Student: Which surface of the target does this nanobody cover?

Tutor: A patch of loops and neighbouring strands on a CopC domain-containing protein from an Actinomycetes bacterium, where exposed backbone mixes with hydrophobic and charged side chains. Nothing here is measured: the structures and all effects on binding are computed predictions.

Student: I number each chain sequentially, without an antibody scheme.

The target is: MVNKKVLTAALVVLLSLGGLPAQSHSQLVDASPRPNTTLTTSPRQVLLTFNEELIDLGGKSNVITVTNARNQRVAVGQTVVASNQLSASFSRNLAVGRYTVWWRAVSADGHPISGKYRFSITKRR

The starting nanobody is: QVQLVESGGGLVQAGGSLRLSCAASGANSNLYLWTWFRQAPGKEREFVAAVNLKEDTITYLPSVKGRFTISRDNAKNTVYLQMSSLKPEDTAVYYCGGNNNYDDDYPVNIRYWGQGTQVTVSS

Predicted structure:
């Protein structure tokens, strides 16, 4: 992660002409369902927590998408931004299987960040 | 190539006001997204305000809401940030950012940045 906070304001302005360096300051610090977990019940939502506030620039600035093992989209509600969290509710119970969560967020400095992780659902014992 | 140029910065006493301008020029310079960010010495850049013209939404950093107002003059292809009740913690270089390429199927992002304008609020 590169951050240019140590330069004088004037020098930072001159060095930042038209294209500030891309840097990732926001980091995903918690997720529910957790990465690589196996559940025995269908989760009600995806909830992602970041280390800082997120910005809502409208539209698809912050997005959660979920796919099943056949790479088909699973129906999720509108992505909700609240402070440092993103969430999206599942429209219906998920079947047994593997799922991939894809996410995008806009960090406090305007830099978009994204990632993915997986979880699984299995039968109850 | 879109160019963004900020102006209107300066030195002002606490409690005072300033209006920043951001003018867009160049080919395809009709932006749907206009943003303001700021960066104080030794600190990370932070969001201040945005207007998204495709969705007709305006968003503010909570600490400036009620004190700052973003507005647009379509004829001049310019966005303003009216800042009032200024505090020393508002001291920063203020950057305009934007995007001209709206696509329903792809994420909103910031494509163009200006050079910044210095705002200094003395106590």
């Amino acid at each position: 992660m590169v951050n240019k906070k140590v330069l004088t304001a004037a020098l930072v302005v001159l060095l930042s002409l038209g294209g500030l360096p891309a840097q990732s300051h926001s980091q995903l610090v918690d997720a529910s369902p957790r990465p690589n977990t196996t559940l025995t019940t269908s989760p009600r939502q995806v909830l992602l927590t970041f280390n800082e506030e997120l910005i809502d620039l409208g539209g698809k600035s912050n997005v959660i998408t979920v796919t099943n093992a056949r790479n088909q989209r699973v129906a999720v509600g509108q992505t909700v931004v609240a402070s440092n969290q993103l969430s999206a509710s599942f429209s219906r119970n998920l079947a047994v299987g593997r799922y991939t969560v894809w996410w995008r967020a806009v960090s406090a400095d305007g830099h978009p960040i994204s990632g993915k992780y997986r979880f699984s659902i299995t039968k109850r014992r | 190539q879109v160019q963004l140029v900020e102006s209107g910065g300066g030195l002002v006493q606490a409690g005072g006001s300033l209006r920043l301008s951001c003018a867009a020029s160049g080919a395809n310079s009709n932006l749907y997204l206009w943003t303001w960010f700021r960066q104080a010495p030794g600190k990370e850049r932070e969001f201040v305000a945005a207007v998204n013209l495709k969705e007709d939404t305006i968003t503010y950093l909570p600490s400036v809401k009620g004190r700052f107002t973003i507005s647009r003059d379509n004829a001049k292809n310019t966005v303003y940030l009216q800042m009032s009740s200024l505090k020393p913690e508002d001291t920063a270089v203020y950057y305009c950012g934007g995007n001209n390429n709206y696509d329903d199927d792809y994420p909103v992002n910031i494509r163009y940045w200006g050079q910044g304008t210095q705002v200094t609020v003395s106590s």

The first mutant changes the binder's Leu33 to Val, Asp105 to Leu and Pro107 to Ile. What happens?

Tutor: Leu33 rests against target Leu57, Asp105 grazes target Lys60, and Pro107 leans on target Arg104. The mutant ranks far lower than the baseline, our best design so far, and has no reliable docked position. Shortening Leu33 or removing a charge near Lys60 might hurt, but the effects are inseparable.

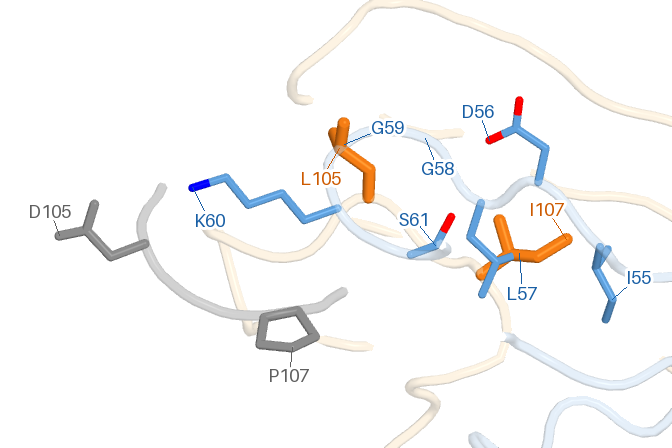
Pro107 to Ile and Asp105 to Leu beside target Ile55 through Ser61, with old side chains gray, new ones orange and the target blue. Each close-up shows one of several predicted models, with close polar atoms joined by dashes; the text counts only contacts that most of the models share.

Student: What about Glu55 to Ser with Ile110 to Glu?

Tutor: Glu55, in CDR2, lies against target Gly58 and hydrogen-bonds to the backbone of Gly59. Ile110, in CDR3, contacts target Leu57. This pair ranks far lower, its placement uncertain. A charge beside that hydrophobic leucine is a plausible cause.

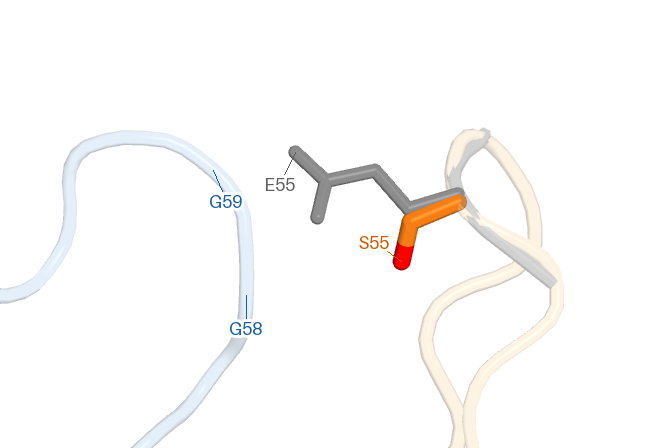
Glu55 to Ser beside target Gly58 and Gly59.

Student: And Thr35 to Ile with Tyr106 to His?

Tutor: Thr35 only brushes target Leu57, as Tyr106 does target Lys60. The result ranks lower, without a dependable binding mode. Such light contacts don't explain the drop.

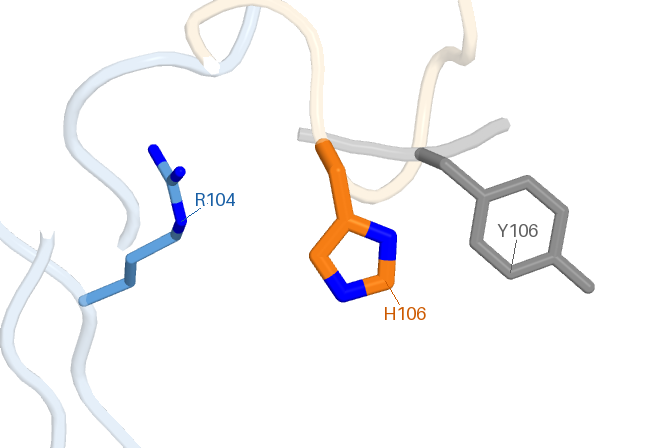
Tyr106 to His near target Arg104.

Student: Suppose we change Asn52 to Ser, Glu55 to Thr and Asp105 to Glu?

Tutor: Asn52 and Glu55 hydrogen-bond to the target backbone at Leu57 and Gly59 respectively, while Asp105 skims target Lys60. The combination ranks far lower and cannot be placed with confidence. The shorter CDR2 side chains may fail to reach the backbone.

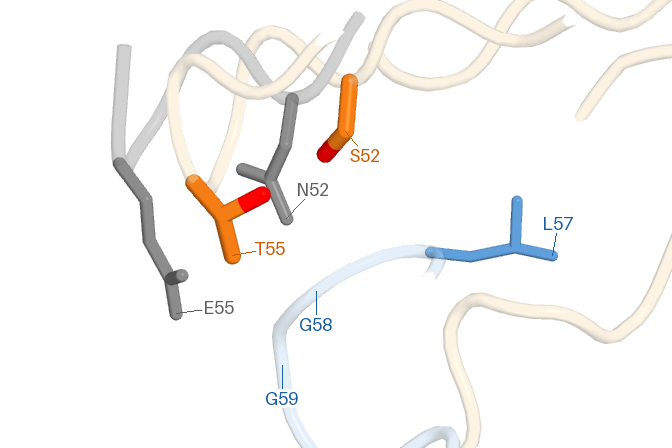
Asn52 to Ser and Glu55 to Thr beside target Leu57, Gly58 and Gly59.

Student: How do Asn52 to Met, Glu55 to Met and Ile110 to Met fare?

Tutor: These replace the same backbone partners, plus the isoleucine against target Leu57. Again the mutant ranks far lower, with no clear docking. Methionine is a poor hydrogen-bonder and more flexible than isoleucine, and either could matter.

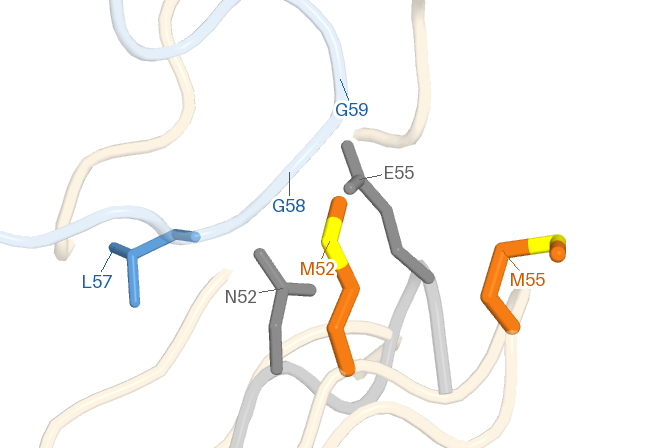
Asn52 to Met and Glu55 to Met beside target Leu57, Gly58 and Gly59.

Student: What does Ser29 to Ala do?

Tutor: Ser29, in CDR1, makes no lasting contact with the target. The mutant ranks about level, so the baseline stays. Alanine also sits clear of the target, which probably explains the indifference, although binder Glu44 now meets target Ser24 and binder Val108 meets target Gly59.

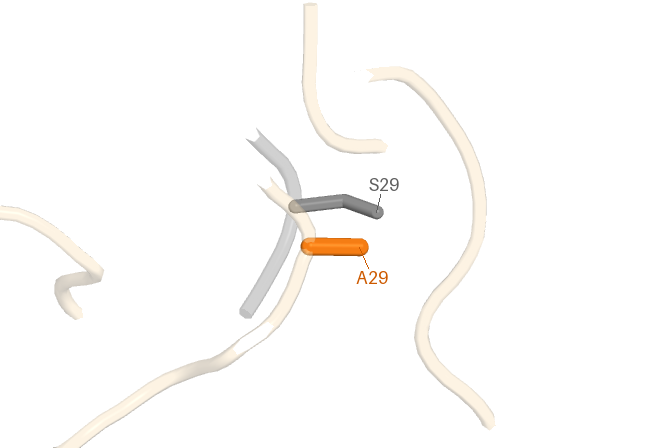
Ser29 to Ala, with no target residue close enough to draw.

Student: And Thr35 to Ser with Asp105 to Asn?

Tutor: The old residues lightly touch target Leu57 and Lys60, respectively. Conservative as they look, these substitutions together rank far lower and leave the complex ill-defined. Losing a negative charge near Lys60 may contribute, but the contacts settle little.

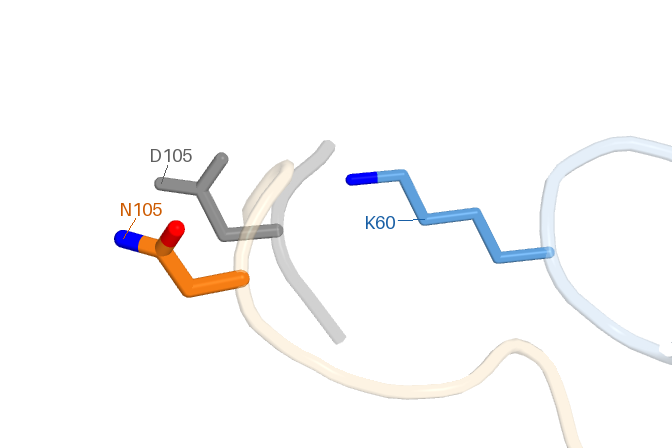
Asp105 to Asn near target Lys60.

Student: What about Ser29 to Ala with Pro107 to Tyr?

Tutor: Ser29 is away from the interface, and Pro107 sits against target Arg104. This mutant ranks higher and becomes the baseline, carrying both substitutions. The nanobody shifts, Tyr107 spreads across target Lys60, Val63 and Arg104, and binder Asn109 hydrogen-bonds to that arginine. Since Ala29 alone made little difference, tyrosine is the likely cause: a broad ring suits valine and the long hydrocarbon stems of lysine and arginine.

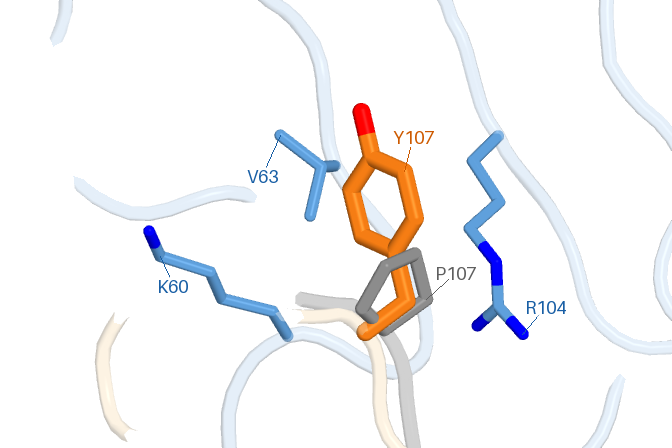
Pro107 to Tyr among target Lys60, Val63 and Arg104.

Student: From there, what follows from Tyr107 to Gly with Ile110 to Val?

Tutor: Tyr107 covers the patch just described, and Ile110 presses on target Leu57. The pair ranks far lower. Gly107 only skims the surface, and Val110 has no stable contact. The nanobody moves, losing hydrogen bonds from its Thr59 to target Asp56 and its Asn109 to target Arg104, though Asn109 finds target Ser61. Both substitutions remove packing surface, so both may contribute.

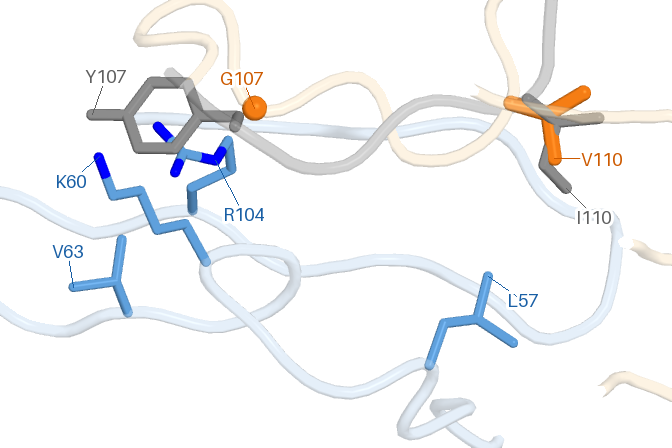
Tyr107 to Gly and Ile110 to Val near target Leu57, Lys60, Val63 and Arg104.

Student: And Asn52 to Ser alone?

Tutor: Asn52 hydrogen-bonds to the backbone of target Leu57. With serine, the design ranks far lower and has no trustworthy placement. This time the substitution is isolated. Serine can hydrogen-bond too, so the asparagine's reach and geometry probably matter, which also fits the earlier mutants at this position.

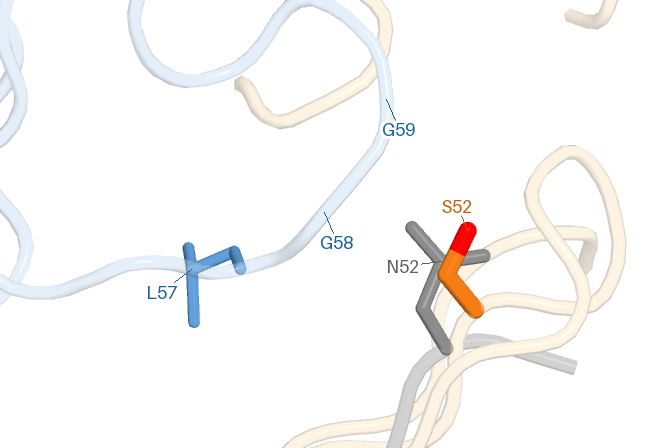
Asn52 to Ser beside target Leu57, Gly58 and Gly59.

Student: What happens with Tyr106 to Glu?

Tutor: Tyr106 makes only glancing contact with target Lys60. Glutamate ranks higher and joins the baseline. Its contact with Lys60 is just as light, and binder Asn109 loses its hydrogen bond to target Arg104, so the contacts don't explain the gain. General attraction to this positively charged region is possible, though no salt bridge appears.

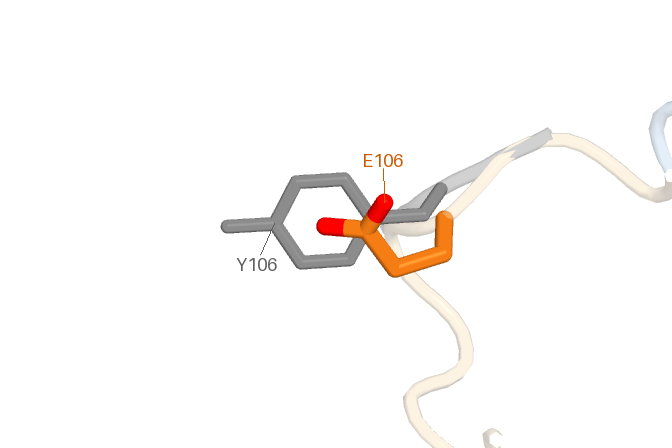
Tyr106 to Glu, with no target residue close enough to draw.

Student: How about Asp105 to His with Tyr107 to Asp?

Tutor: Asp105 grazes target Lys60, while Tyr107 lies over target Lys60, Val63 and Arg104. Together the substitutions rank far lower. His105 still grazes Lys60, but Asp107 merely brushes target Arg104 and Pro112. Binder Val108 loses its packing on target Leu57 and its backbone hydrogen bond with Lys60. Hydrogen bonds regained by binder Glu55 and Asn109 apparently cannot offset a loosened CDR3.

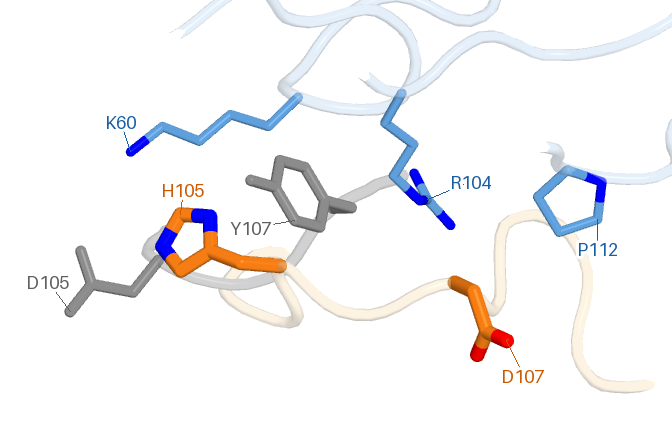
Asp105 to His and Tyr107 to Asp near target Lys60, Arg104 and Pro112.

Student: And Glu55 to Ala, Thr57 to Ser and Asn109 to Gln?

Tutor: In this baseline, Glu55 rests on target Gly58 and Gly59, binder Thr57 brushes Gly58, and Asn109 brushes target Arg104. The mutant ranks higher, and all three substitutions carry forward. Ala55 keeps the Gly58 contact, Ser57 lightly touches target Leu57 and Gly58, and Gln109 skims target Arg104 and Pro112. Binder Tyr107 now also reaches target Trp102. Better seating of that ring may help, but no single substitution can take the credit.

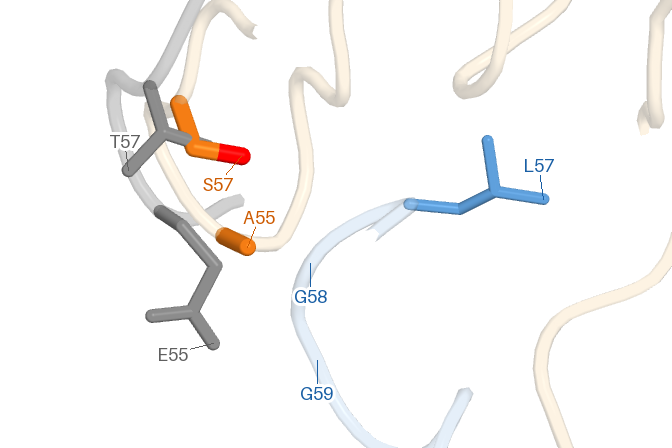
Glu55 to Ala and Thr57 to Ser beside target Leu57, Gly58 and Gly59.

Student: What does Leu33 to Asp do?

Tutor: Leu33 nestles against target Leu57. Aspartate ranks far lower, and no convincing complex emerges. It probably both removes hydrophobic packing and puts a charge where water is scarce. A need for leucine's bulk would also fit the earlier mutant containing Val33.

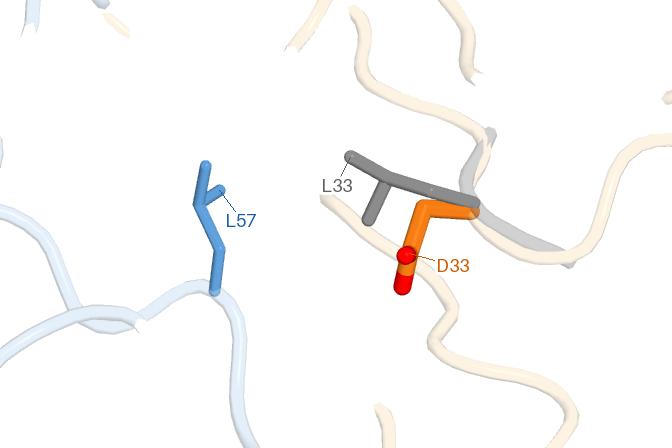
Leu33 to Asp beside target Leu57.

Student: And Tyr107 to Asp alone?

Tutor: Tyr107 now contacts target Lys60, Val63, Trp102 and Arg104. This mutant ranks lower. Asp107 holds no steady contact, and the nanobody shifts. Binder Asp105 and Glu106 form salt bridges with target Lys60 and Arg104, respectively, but binder Phe47 loses its backbone hydrogen bond with target Ala108, and binder Val108 leaves target Leu57. Charge pairing seems unable to replace the ring's packing.

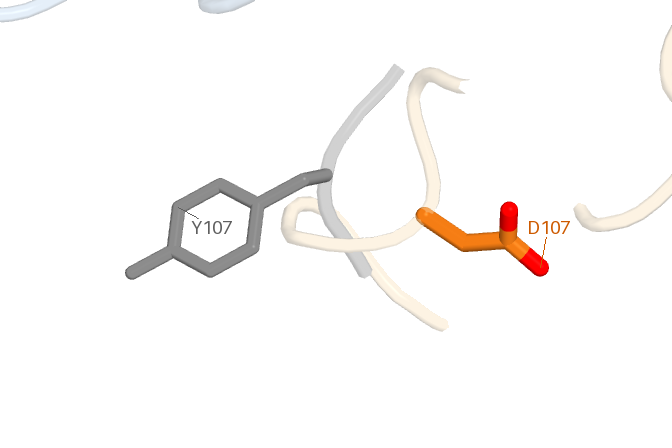
Tyr107 to Asp, with no target residue close enough to draw.

Student: Which design is best overall?

Tutor: The one carrying Ser29 to Ala, Glu55 to Ala, Thr57 to Ser, Tyr106 to Glu, Pro107 to Tyr and Asn109 to Gln. It ranks far higher than the start, with a confidently predicted interface.

Its sequence is: QVQLVESGGGLVQAGGSLRLSCAASGANANLYLWTWFRQAPGKEREFVAAVNLKADSITYLPSVKGRFTISRDNAKNTVYLQMSSLKPEDTAVYYCGGNNNYDDDEYVQIRYWGQGTQVTVSS

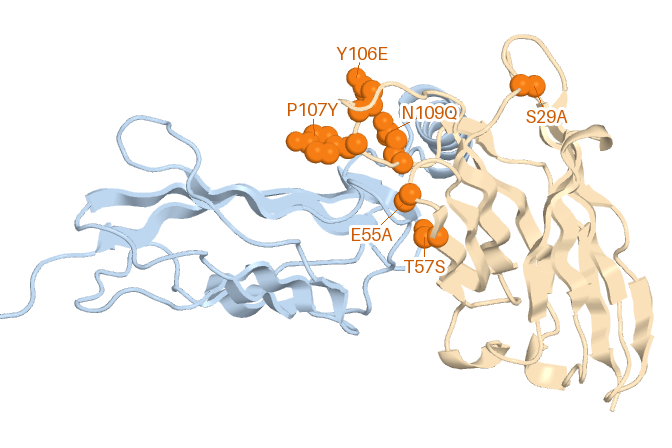
The whole final complex, with the target pale blue, the binder pale orange and side chains that differ from the start as orange spheres.

Student: So what does this target want from a binder?

Tutor: The predictions favor hydrophobic side chains around target Leu57, supplied by binder Leu33, Phe47, Val108 and Ile110. They also favor a large aromatic at binder position 107, covering target Lys60, Val63, Trp102 and Arg104. Target backbone needs polar partners: binder Asn52 at Leu57, with Thr59 at Asp56 and Arg45 at Asp109. Binder Phe37 and Phe47 cover target Ile55, though they, Arg45, Thr59 and Val108 were never varied.

Glutamate is favored over tyrosine at binder position 106, and alanine is acceptable at 55. Avoid a charge at 33, a shorter side chain at 52, or trading the ring at 107 for a small acid. Be cautious with binder Thr35, Asp105 and Ile110: every mutant changing them ranks lower, though always alongside other substitutions.